Binding a basic surface of ribosomal protein uS11 with an antibody Fv

This site on small ribosomal subunit protein uS11 posed a mixed chemical problem. Lysines and arginines lay among aromatic and aliphatic side chains, spread over loops and strands. A binder had to cover the nonpolar groups while replacing the water it stripped from nearby charges and backbone atoms.

Target sequence: MKLYKKRGIIYIHSTFNNTISTLTDVFGNTIVWYSAGILGYKGPKKSTSLASQLISEKITISILKNNIKVVDIYIKGLGLGKETTLRIINNSGIFIRSITDITPIPHNGCRKKKKRRV

Starting Fv sequences: VH: QVQLVQSGAEVKKPGASVKVSCKASGYTITNHLMNWMRQAPGQGLEWMGWIKGLDGKTTYADKFQGRVTFTLDTSISTAYMELSRLRSDDTAVYYCARFMARDHADAFDYWGQGTLVTVSS VL: DVVMTQSPLSLPVTLGQPASISCRSSQSLLDDDGRNYLHWYLQKPGQSPQLLIYLASKRASGVPDRFSGSGSGTDFTLKISRVEAEDVGVYYCMQGVDEPYTFGQGTKLEIK

In silico complex, binder last:
Amino acid sequence: MKLYKKRGIIYIHSTFNNTISTLTDVFGNTIVWYSAGILGYKGPKKSTSLASQLISEKITISILKNNIKVVDIYIKGLGLGKETTLRIINNSGIFIRSITDITPIPHNGCRKKKKRRV
Amino acid sequence: QVQLVQSGAEVKKPGASVKVSCKASGYTITNHLMNWMRQAPGQGLEWMGWIKGLDGKTTYADKFQGRVTFTLDTSISTAYMELSRLRSDDTAVYYCARFMARDHADAFDYWGQGTLVTVSS
Amino acid sequence: DVVMTQSPLSLPVTLGQPASISCRSSQSLLDDDGRNYLHWYLQKPGQSPQLLIYLASKRASGVPDRFSGSGSGTDFTLKISRVEAEDVGVYYCMQGVDEPYTFGQGTKLEIK
């Protein structure tokens, strides 16, 4: 298989309050984005697996419309629908080349709790 | 910190098979493609193919099609390359290497230390 | 298959002097995205290869800025502005545009 095909990048940002997925070209220029709020979800439902599923379906349609064949995926946060997102995109005939977790890891300013002796 | 650690050197007779392991740490093996290369003594590098960590899909270079099999054991973060019907010209150092994720380039950013396979009568 | 041709194959260099390695491909490595899928690796004695330059001109993490890459299409160059003892080894170019991924023959850099 040739990996030398039209490429895109998917950024998935999940917080406890919202899920946002963004499709860009290889230079980081935004093509489209979707959020749970834009799709009508409010409050805690914005971060549910169902919200992630719907967002992933919308992103997938946009990937196909733009004739993108290969994607790299960047995931940030505690999203509940990571597995659903990956499944939807992979099953659509889009080649997922890599997945990178870019969630910030606390350091120094968030002193590690001493090994709880319990 | 990404690290790929391969199994030790092997000596095989012609007609046998060899299975080389590549244990990944510092990243999630299912999130990337794993490539295999080889290098005969004193010679250049030759790409053998890749396995996709996410679903186990494989691609083999035509030269190795029918003799090579890539597998994954995701429970121990380990990729395997098995080469069958060994010949003396299969004597080489075998490398696993990861496709670089950054900048979406098809370059190999991390390599295993190599596994010497010697095929001799 | 894309054929990658390096020159020279042997490169003796005096410490502190510049070095230049050429790589040519039988097909253009310029993708529709405007990027050249040409990569350079260094294999130091007794070690596995390590990535130096990717996409023709981008330095990999931890690579000193005395290494630079240039070129487009079918003709590419790796330059070392001042050769140091740690630069000894075999340099390979590789194309990442079409399977099978292919390497040049290698250029052995030695201190004379």

Residues were numbered sequentially along each chain, with no antibody numbering scheme applied. All structures and binding effects here were model predictions, and experiments might show otherwise. Each candidate was made from the running best, initially the starting design, and compared with it.

1. The light-chain D98E variant was predicted to bind about as tightly as the running best and was not kept. In CDR-L3, the aspartate had lain against target K2 and formed a salt bridge with it. Glutamate preserved that pairing and also reached target Y4, while light-chain Y37 gained a hydrogen bond to target R7. The charge was conserved, and the added contacts apparently counted for little.

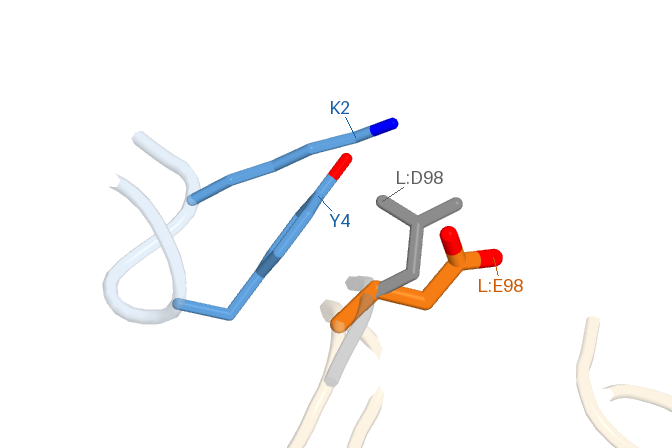
Light-chain D98E beside target K2 and Y4, with the old side chain gray, the new one orange and target residues blue. Here and below, any dashes link polar atoms that lie close in one sampled model; the discussion ignores those that don't recur across predictions.

2. Introducing heavy-chain D106G and light-chain D33E gave a steep decline in predicted binding. Heavy-chain D106, in CDR-H3, had formed salt bridges with target R7 and R97 and touched target L3, whereas light-chain D33, in CDR-L1, only grazed target V26 and F27. The variant could not be placed reliably on the target. Losing the carboxylate between the arginines was a plausible cause, although the mutations were not separated.

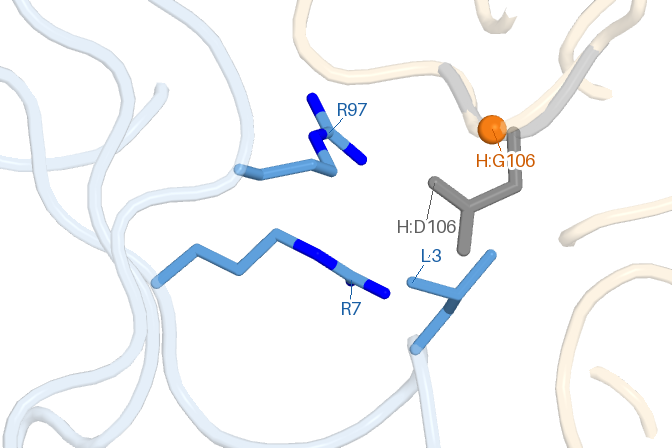
Heavy-chain D106G with target L3, R7 and R97.

3. With heavy-chain D106I and light-chain D98F installed, the Fv was modelled as a far inferior binder. Both mutations put hydrophobic groups where acids had paired with target charges: R7 and R97 for the heavy chain, K2 for the light. No dependable bound structure emerged. Leaving those charges unpaired probably hurt, but each mutation's share was unknown.

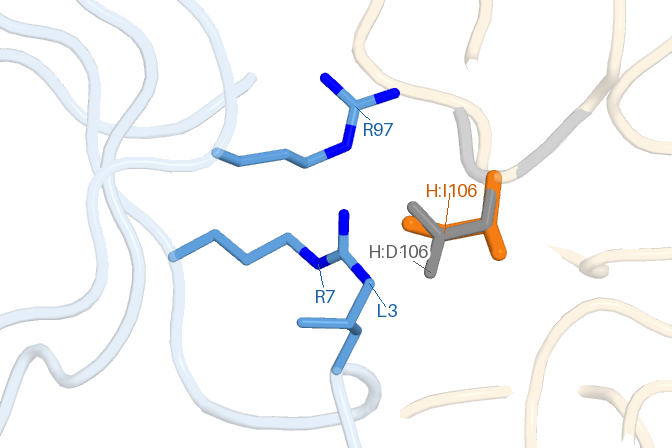
Heavy-chain D106I, laid onto the earlier design's pose, with target L3, R7 and R97.

4. The light-chain E99Q variant was computed to bind about as well as the running best, which stayed in place. Glutamate and glutamine alike only brushed target M1, K2 and L3. The charge at this CDR-L3 position had no salt-bridge partner on the target, which may explain why it was dispensable.

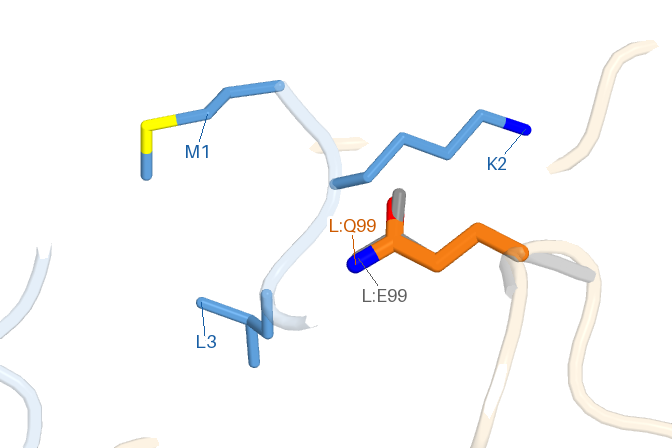
Light-chain E99Q near target M1, K2 and L3.

5. Introducing heavy-chain N31D brought a large drop in predicted binding. The CDR-H1 asparagine had rested against target I99, and their backbones had shared a hydrogen bond. Aspartate could in principle keep that bond, so the old contacts did not explain the loss, and the new complex was too uncertain to read. One possibility was the cost of desolvating a charge beside isoleucine.

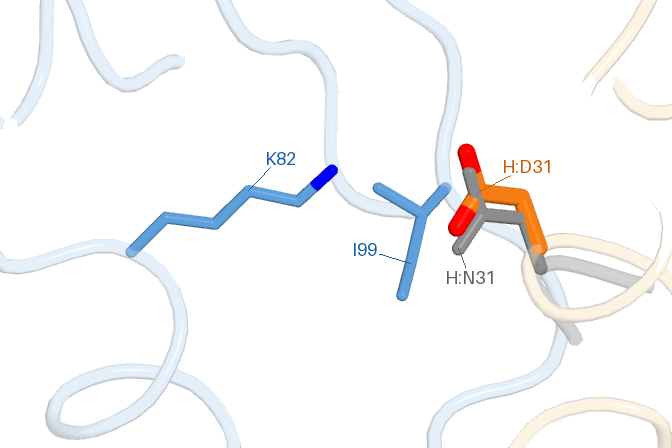
Heavy-chain N31D with target K82 and I99.

6. With heavy-chain D103G installed, the Fv was predicted to be a superior binder and became the running best. This CDR-H3 aspartate had scarcely reached target Y74, and glycine made no lasting contact. Heavy-chain H104 also lost its packing against target V26, as did light-chain D31 against target Y4. The contacts did not account for the gain; glycine may have eased the loop's conformation or removed an unhelpful charge.

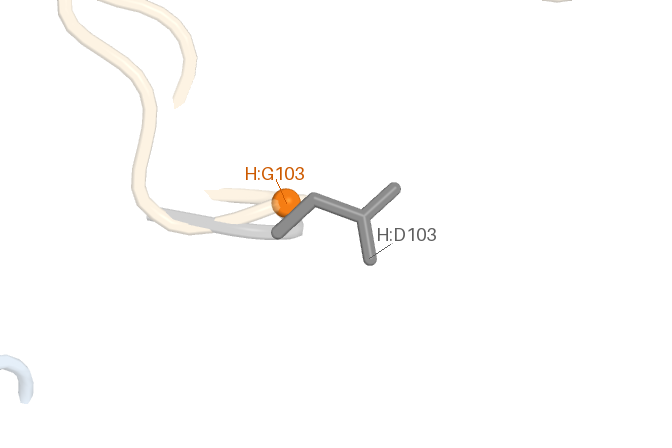
Heavy-chain D103G, with no target residue near enough to be drawn.

7. The variant carrying heavy-chain F99D and H104G was predicted to bind far less tightly than the running best. Within CDR-H3, F99 had touched target L3, while H104 had lain against target I9, D72 and Y74, hydrogen bonding to D72 and, through its backbone, to target R7. No trustworthy placement was found afterwards. Losing either ring, or putting a charge in a nonpolar position, could have been responsible.

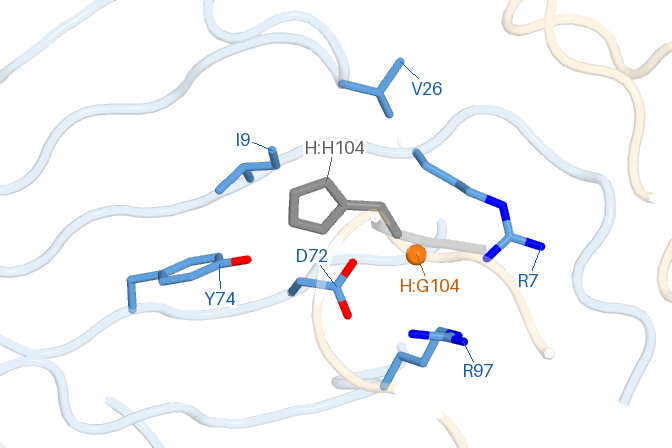
Heavy-chain H104G with target R7, I9, V26, D72, Y74 and R97.

8. Introducing light-chain Y37N and D98E produced a large improvement in predicted binding, and both were carried forward. In CDR-L1, Y37 had packed and hydrogen bonded against target R7; asparagine merely skimmed target Y4. Light-chain residue 98 exchanged its contacts with target K2 and Y4, salt bridge included, for packing against target L3, which heavy-chain F99 and D106 no longer touched. Light-chain D31 now met target Y4, light-chain D32 met target K6, and light-chain D33 hydrogen bonded to target Y4. The smaller side chain perhaps let the target's basic N-terminal segment settle against the acidic loop. D98E alone had been neutral in the starting design, which pointed to Y37N or the combination, but Y37N was never tested alone.

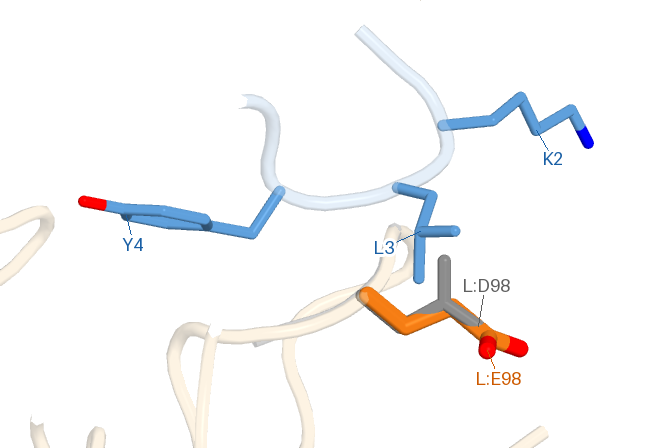
Light-chain D98E with target K2, L3 and Y4.

9. With heavy-chain H104G installed alone, the Fv was modelled as an equivalent binder, and histidine was retained. Glycine kept the backbone hydrogen bond to target R7 but gave up the contacts with target I9, D72 and Y74. Heavy-chain A101 also lost its backbone bond to target R97. The well-connected ring thus seemed to add little net binding. This cast suspicion on F99D in candidate 7, although the light chain had changed since then.

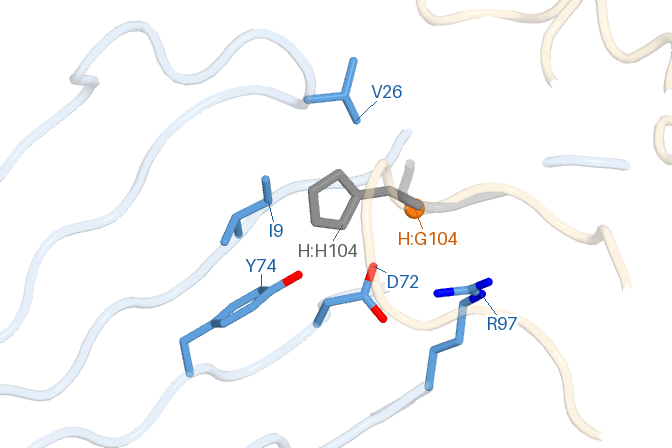
Heavy-chain H104G with target I9, V26, D72, Y74 and R97.

10. The heavy-chain D106N variant was predicted to bind less tightly than the running best. The salt bridges to target R7 and R97 gave way to a hydrogen bond with R7, and new packing of light-chain V97 against target Y4 did not compensate. Because asparagine is close to aspartate in size and shape, the comparison suggested that the charge itself mattered.

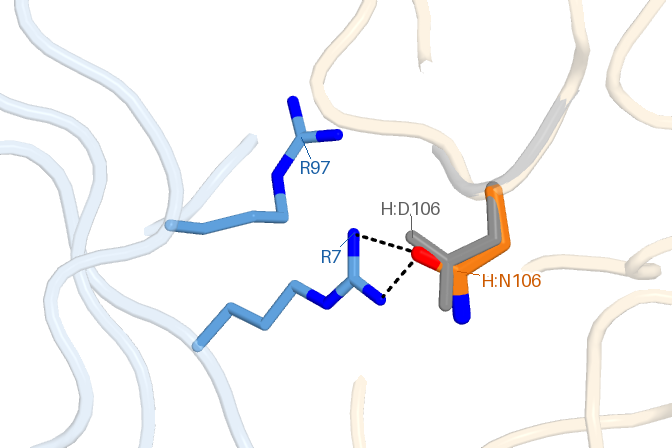
Heavy-chain D106N with target R7 and R97.

11. Introducing light-chain D33W led to a decline in computed binding. Aspartate had hydrogen bonded to target Y4 and packed against target Y4, K6 and V26. Tryptophan kept a bond to the target R7 backbone and reached target D25 and F27, but left Y4. Despite gains elsewhere, the backbone bonds from light-chain V97 and E99 to target Y4 and K2 also disappeared. The bulky ring seemingly bought packing at the expense of the hydrogen bonds holding the target's N-terminal segment.

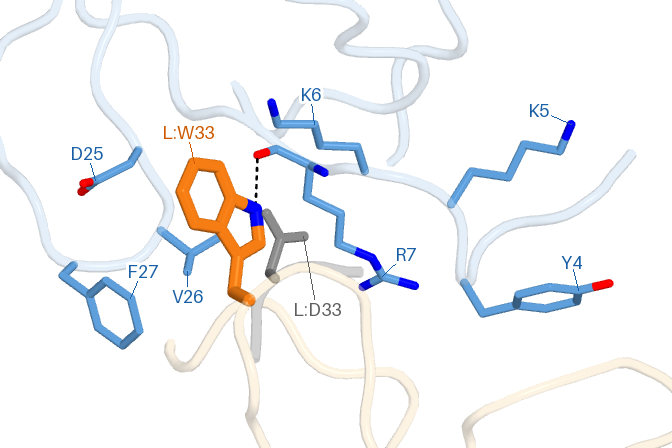
Light-chain D33W among target Y4, K6, R7, D25, V26 and F27.

12. With heavy-chain A105I installed, the Fv was predicted to be an inferior binder. This CDR-H3 position kept its backbone hydrogen bond to target R97, but that arginine lost packing from heavy-chain L33 and the backbone bond from heavy-chain A101. The branched side chain probably disturbed the fit around R97, outweighing any relief as light-chain R35 and the like-charged target R7 parted.

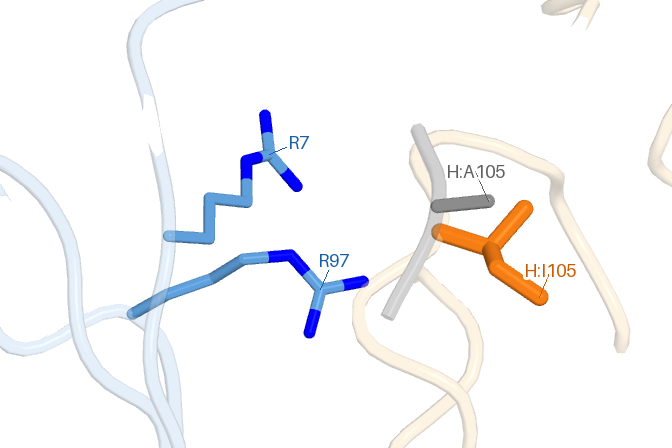
Heavy-chain A105I with target R7 and R97.

13. The heavy-chain F99W variant had a lower predicted affinity than the running best. Phenylalanine had only just reached target R97, whereas tryptophan packed against it. The added contact did not explain the loss, though the larger ring may have crowded an arginine already held by polar partners.

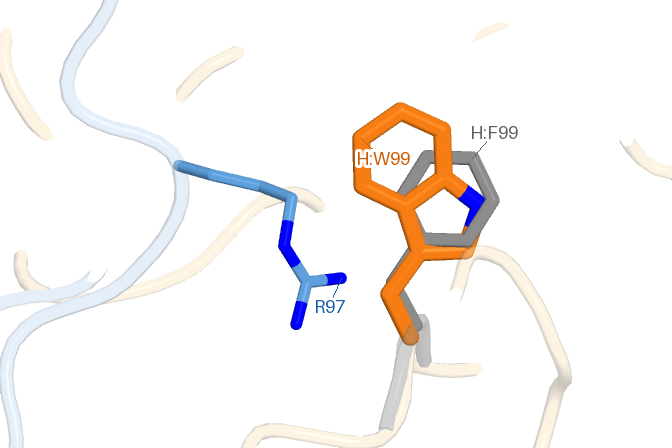
Heavy-chain F99W beside target R97.

14. Introducing heavy-chain A101W and light-chain D33Y weakened predicted binding. The CDR-H3 tryptophan reached target Y74, T100 and I102 but lost alanine's backbone bond to target R97. The tyrosine spread onto target R7, D25 and F27 and abandoned target Y4, which also lost its contacts with light-chain D31 and R35. Both mutations traded hydrogen bonding for packing, and either could have caused the decline.

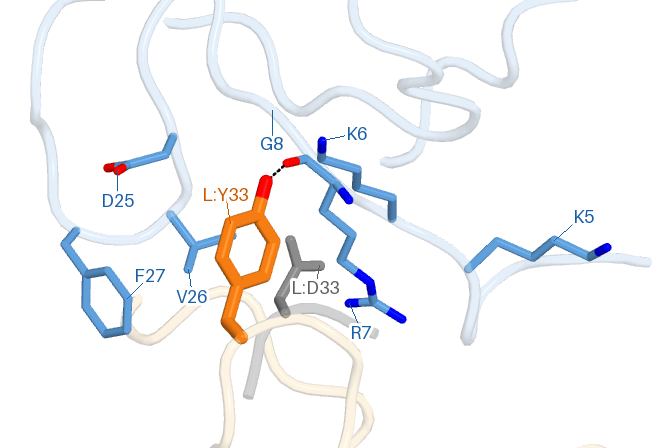
Light-chain D33Y among target K6, R7, D25, V26 and F27.

15. With heavy-chain W50V installed, the Fv was computed to be an equivalent binder, so the running best stood. The CDR-H2 tryptophan had lain against target F95, while valine made no persistent contact. Heavy-chain L33 and K52 also covered F95, which may have made the large ring redundant.

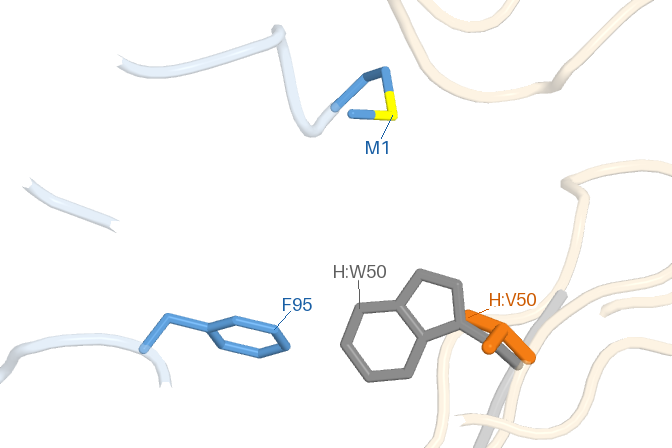
Heavy-chain W50V with target M1 and F95.

16. The heavy-chain D106Y variant was predicted to hold the target less tightly than the running best. Tyrosine packed against target R97, but the salt bridges to R7 and R97 were gone. Light-chain V97 gained contact with target Y4, and light-chain D32 lost contact with target K6. Aromatic rings can stack well on arginine, yet here that appeared a poor substitute for charge pairing.

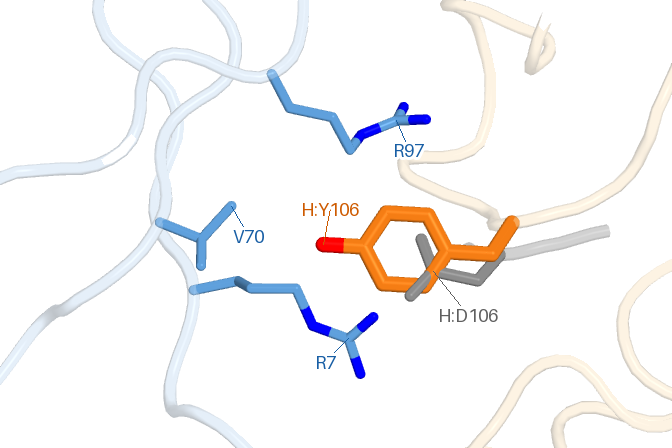
Heavy-chain D106Y with target R7, V70 and R97.

17. Introducing heavy-chain M100W and A105D caused a sharp fall in predicted binding. Both CDR-H3 positions kept their backbone bonds to target R97, but that arginine lost its contacts with heavy-chain L33 and A101, as it had with A105I. The light chain gained packing against target K5 and Y4, while its D33 lost the hydrogen bond to Y4. The repeated pattern suggested little room at heavy-chain position 105, even for an acid near arginines, although M100W could have contributed.

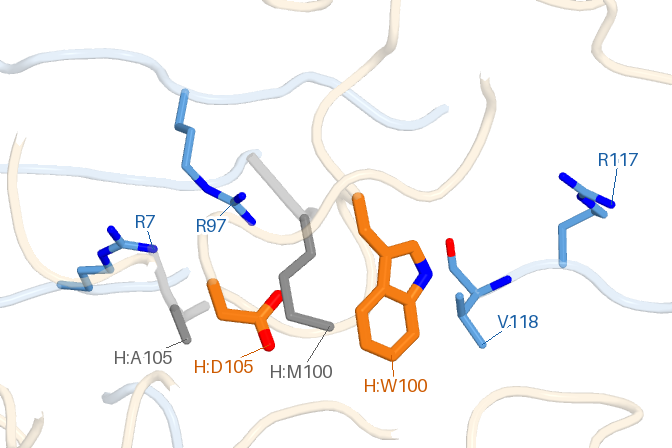
Heavy-chain M100W and A105D with target R7, R97, R117 and V118.

The best design overall was candidate 8, which carried heavy-chain D103G with light-chain Y37N and D98E. It was predicted to bind far better than the starting design, and its interface was modelled with confidence.

Final Fv sequences: VH: QVQLVQSGAEVKKPGASVKVSCKASGYTITNHLMNWMRQAPGQGLEWMGWIKGLDGKTTYADKFQGRVTFTLDTSISTAYMELSRLRSDDTAVYYCARFMARGHADAFDYWGQGTLVTVSS VL: DVVMTQSPLSLPVTLGQPASISCRSSQSLLDDDGRNNLHWYLQKPGQSPQLLIYLASKRASGVPDRFSGSGSGTDFTLKISRVEAEDVGVYYCMQGVEEPYTFGQGTKLEIK

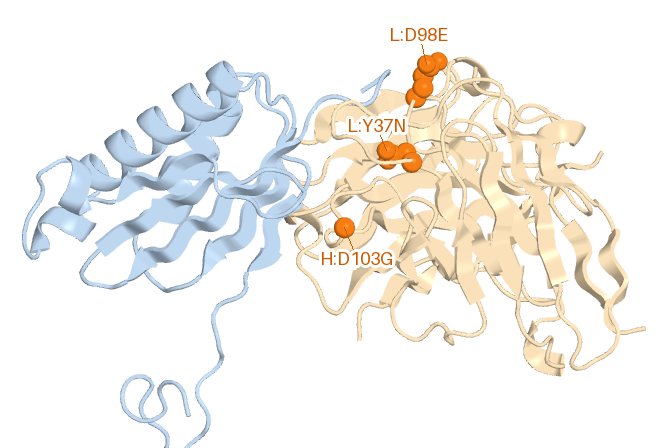
The whole final complex, with the target pale blue, the binder pale orange and the side chains that differ from the start as orange spheres.

In the heavy chain, the predictions favored aspartate at position 106, paired with target R7 and R97, and backbone hydrogen bonds to R97 from positions 100, 101 and 105. Around them, they preferred alanine at 105, phenylalanine over tryptophan at 99 and glycine over aspartate at 103, with neutral asparagine at 31 against target I99. The rings of heavy-chain W50 and H104 were individually dispensable.

In the light chain, the predictions favored N37 together with E98. In that arrangement the acidic stretch D31 to D33 lay against target Y4 and K6, and the backbones of light-chain V97 and E99 paired with target Y4 and K2. The changes to avoid were neutralizing heavy-chain D106, adding acids merely because the target was basic, and installing bulky side chains that cost hydrogen bonds to target Y4 or R97.